A nanobody against a Bacillus C1q domain-containing protein

The starting design was a nanobody modelled against a C1q domain-containing protein from Bacillus inaquosorum, with its three CDR loops and part of its framework resting across the target's strands and nearby loops. All structures were computer-generated, and effects on binding were predicted from them rather than measured.

Target: MAANAASGVLFQNEQFDLANEYNPDTSTFSPRTAGVYSLNAAVEFQANANVDFNLEVVFLVNQDVVGGNNETQAGNLPAVVAITEILQLNAKDTVTVAMRSTAAGTIQETTRTRFAAARVPSLTS

Starting nanobody: DVQLQESGGGSVQAGGSLTLSCTASGLNVNRYDMGWYRQAPGKERELIATIFIGGSTYYKDSVQGRFIITRDNTGDNTKSTVTLQMNRLKPEDTAVYYCNTYDFATEKETWGQGTRVTVSS

Numbering runs sequentially along each chain, not by an antibody scheme. The binder's Phe104 lay on a target patch that included Val58 and Val65, while its Asp33 and Glu109 formed salt bridges with target Arg100. Each variant was built on the current lead, the best design so far, and compared with it.

N100M, at the base of CDR3, left predicted affinity about the same. Asparagine and methionine both only grazed target Arg100. Hydrogen bonds appeared elsewhere, but binder Glu109 lost its salt bridge, and the starting design remained the lead.

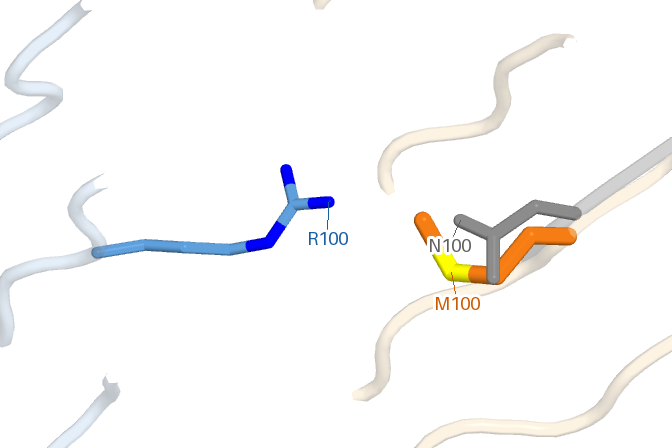
N100M beside target Arg100, with the old side chain in gray, the new one in orange and the target in blue. Only one of the repeated predictions is pictured each time, with dashes for its possible hydrogen bonds; the text goes by what most predictions agree on, which may be fewer bonds.

Combining R31M in CDR1 with Y102E and F104V in CDR3 had a strongly negative predicted effect. Binder Tyr102 had hydrogen-bonded to the backbone of target Ala6 and, like binder Phe104, leaned on target Arg100. Losing both rings may have stripped away too much packing, but the variant could not be placed reliably, and no single substitution can be blamed.

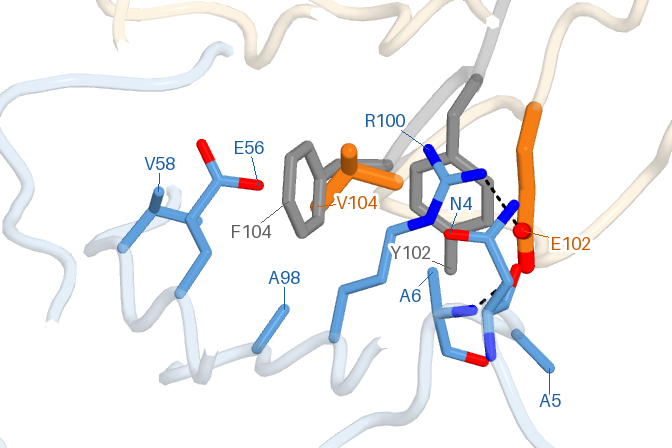
F104V and Y102E with target Ala6, Glu56, Val58 and Arg100.

F104L increased predicted affinity and became the current lead. Leucine kept the ring's contacts with target Glu56, Val58, Val65 and Arg100, giving up Met99. Binder Tyr102 and Ala105 gained packing against target Ala5 and Leu60, respectively, although the Glu109 salt bridge disappeared. A smaller hydrophobic side chain may have let CDR3 settle more comfortably.

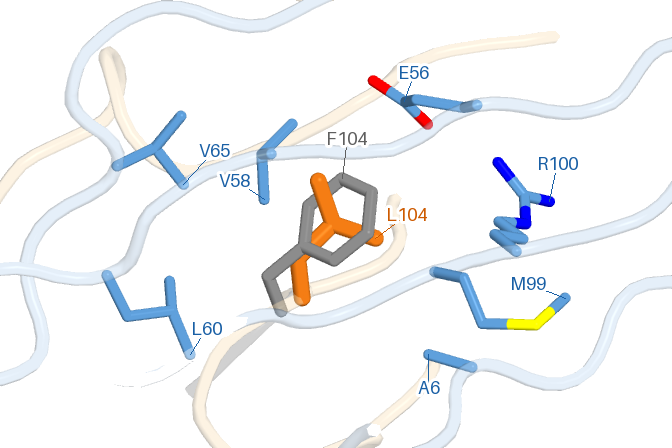
F104L among target Glu56, Val58, Val65, Met99 and Arg100.

The predicted effect of E107V, also in CDR3, was neutral. Valine still touched target Ala6 but could not reproduce glutamate's hydrogen bond to the Gly8 backbone. New CDR1 contacts with target Gln63 and Asp64 may have compensated.

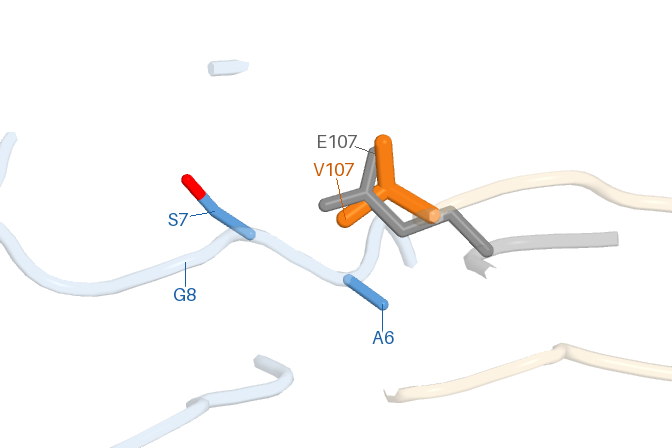
E107V beside target Ala6, Ser7 and Gly8.

With E107T, predicted affinity held steady. Threonine also kept the contact with target Ala6 and lost the bond to Gly8, this time without gains elsewhere, suggesting that the bond mattered little. The lead retained Glu107.

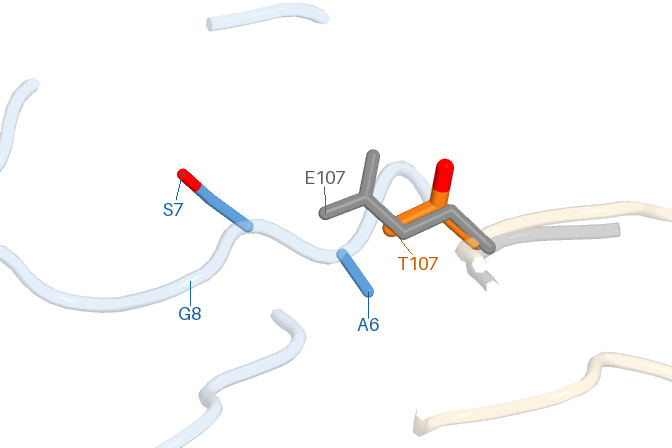
E107T beside target Ala6, Ser7 and Gly8.

F52I, in CDR2, made no appreciable difference to predicted affinity and was not kept. Isoleucine preserved the packing against target Glu56 and Asn70 while losing Asn54, so an aromatic ring seemed dispensable here.

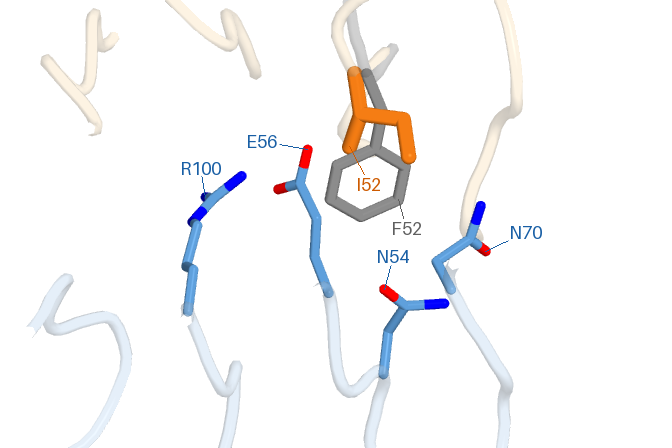
F52I with target Asn54, Glu56 and Asn70.

Y58F, further along CDR2, had a positive predicted effect and was carried forward. Tyrosine had rested on target Asn54 and Thr102, whereas phenylalanine also reached Asp52, Phe53 and Thr72. Without its hydroxyl, which is costly to bury unpaired, the ring may have fitted more closely. Binder Tyr37 and Glu109 also gained hydrogen bonds to target Asn4.

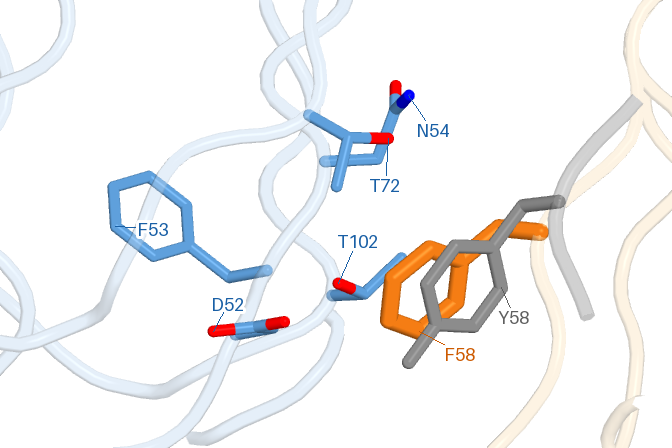
Y58F among target Asp52, Phe53, Asn54, Thr72 and Thr102.

E109N, in CDR3, decreased predicted affinity. Glutamate had hydrogen-bonded to target Asn4, while asparagine found no stable partner, probably because it was too short. Glu109 stayed in the binder.

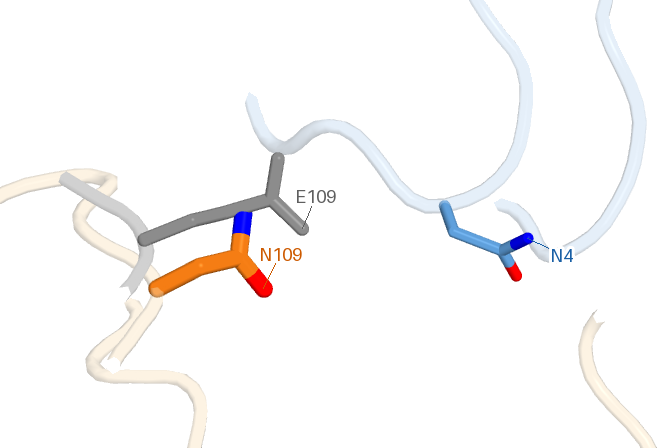
E109N near target Asn4.

For Y102K, the predicted effect was negative, leaving the lead unchanged. Lysine traded tyrosine's hydrogen bond to the target's Ala6 backbone for one to the Asn4 backbone. It still lay against target Arg100, but now brought a positive charge next to another, a plausible source of repulsion.

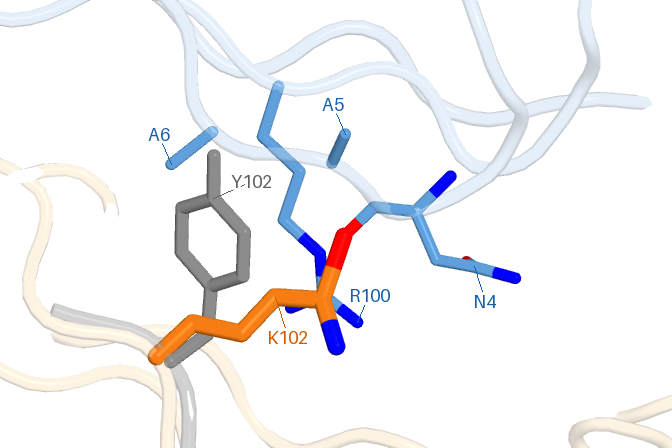
Y102K with target Asn4, Ala6 and Arg100.

R31N, in CDR1, raised predicted affinity and joined the current lead. Arginine had only brushed target Gln63 and Val65. Asparagine hydrogen-bonded to the backbones of both and to target Asp64, and it nestled against Val65. Its short amide, able to donate and accept hydrogen bonds, apparently suited this stretch of backbone.

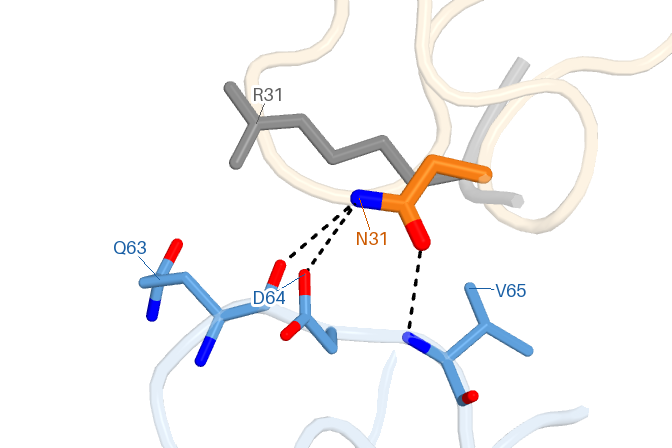
R31N beside target Gln63, Asp64 and Val65.

Y32T, F52N and Y102I together had a positive predicted effect, and all were kept. Binder position 32 made no lasting contact before or after. At 52, asparagine exchanged the ring's broader packing for a hydrogen bond to target Glu56. At 102, isoleucine sat against target Asn4 and Ala6, giving up tyrosine's backbone bond and its contact with Arg100, against which binder Asp33 now packed. The gain cannot be assigned to any one substitution.

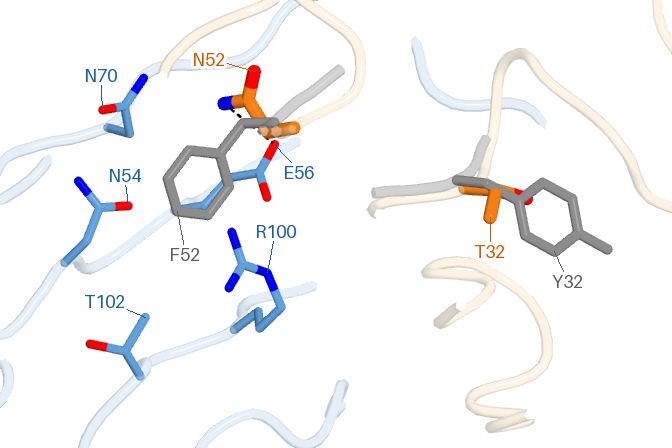
F52N and Y32T with target Asn54, Glu56, Asn70 and Arg100.

A105V, in CDR3, left predicted affinity essentially unchanged and was set aside. Alanine had touched target Leu60 and Gln63, while valine touched Gln63 and Asp64, and binder Asn31 lost its bond to the Gln63 backbone. The extra bulk seemed merely to rearrange contacts.

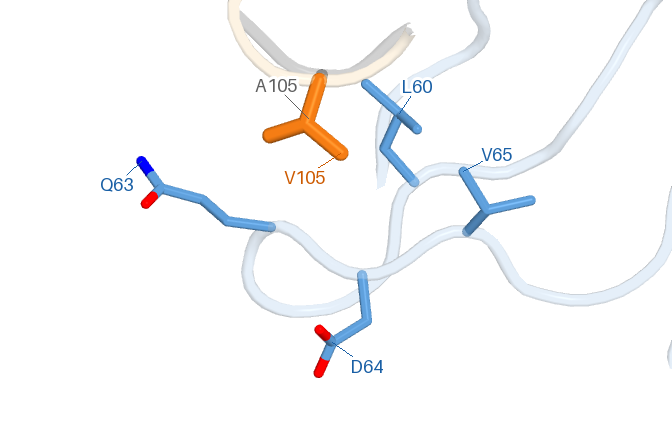
A105V near target Leu60, Gln63 and Asp64.

When D33Y, F58Q and L104K were made together, predicted affinity fell sharply. They removed the acid paired with target Arg100, the ring beside target Phe53 and the leucine covering target Val58 and Val65. No dependable model of the complex emerged, so the cost of each loss is unknown. The current lead stood.

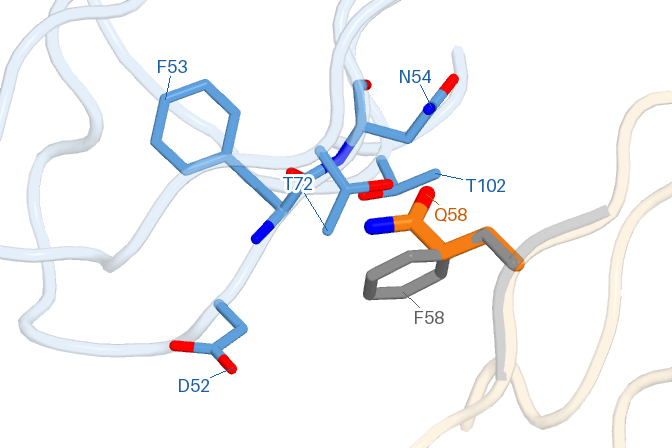
F58Q, with the variant laid onto the earlier design's pose, among target Asp52, Phe53, Asn54, Thr72 and Thr102.

S56T, in CDR2, was neutral in its predicted effect. Threonine kept serine's hydrogen bond to target Asn70 and added packing there without evident benefit, so serine stayed.

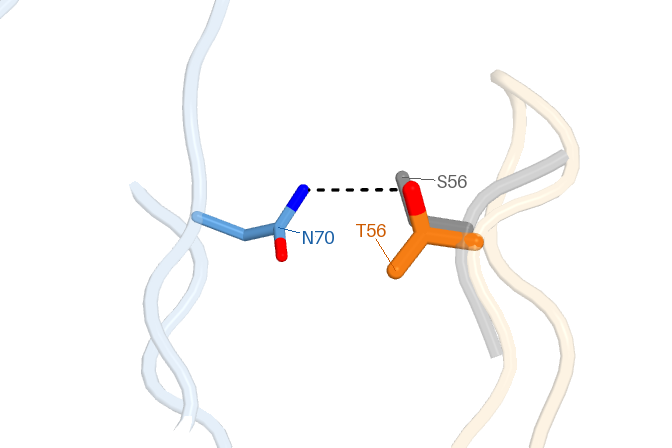
S56T beside target Asn70.

The combination of D33E, I53Y and D103F brought a large decrease in predicted affinity and was dropped. Binder Glu33 kept the salt bridge to target Arg100, and binder Tyr53 reached target Val58 as well as Val65. Position 103 went from skimming target Ala6 to having no stable contact. Meanwhile, binder Asn52, Leu104 and Ala105 lost packing against target Glu56, Val58 and Leu60, respectively. The larger side chains may have crowded their neighbours, though the contacts do not fully explain so steep a fall.

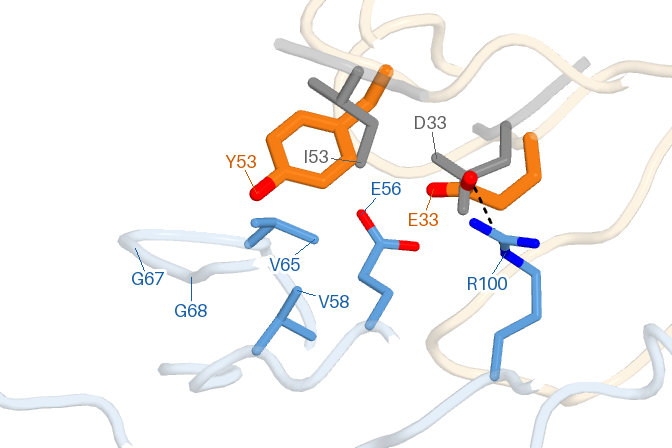
D33E and I53Y with target Glu56, Val58, Val65 and Arg100.

N30A, D33N and S56G jointly had a negative predicted effect. Binder position 30 remained marginal, Asn33 swapped the salt bridge with target Arg100 for a hydrogen bond to target Glu56, and binder Gly56 lacked the hydroxyl that had bonded to target Asn70. Binder Asn52 also lost its bond to Glu56. Any of these polar losses could have contributed.

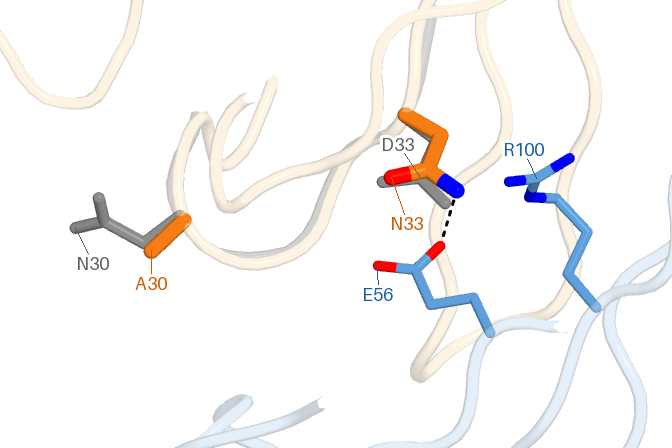
D33N and N30A with target Glu56 and Arg100.

The best design overall carried R31N, Y32T, F52N, Y58F, Y102I and F104L. Its predicted affinity was far higher than that of the start, and its interface was modelled with confidence.

Final nanobody: DVQLQESGGGSVQAGGSLTLSCTASGLNVNNTDMGWYRQAPGKERELIATINIGGSTFYKDSVQGRFIITRDNTGDNTKSTVTLQMNRLKPEDTAVYYCNTIDLATEKETWGQGTRVTVSS

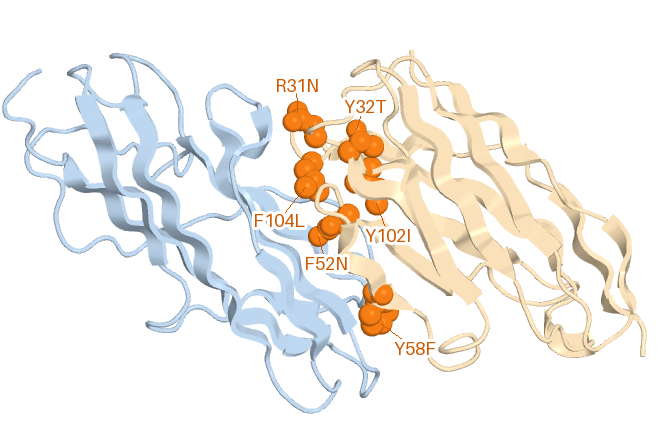
The final complex, with the target in pale blue, the binder in pale orange and the side chains that differ from the start as orange spheres.

Against this target, the predictions favor well-fitted hydrophobic side chains: leucine at binder position 104 over target Val58 and Val65, and phenylalanine at 58 against target Phe53, Asn54 and Thr72. Around them they favor short polar residues, most clearly binder Asn31 along the target backbone at Gln63 and Val65. Binder Asp33 opposite target Arg100, Asn52 opposite target Glu56 and Ile102 against target Asn4 and Ala6 also belong to the preferred interface, though their support comes from combined substitutions. Glutamate was preferred to asparagine at binder position 109, while 107 tolerated change. The predictions argue against a positive charge beside target Arg100, against removing several anchoring side chains at once, and against enlarging several residues around the valine patch together.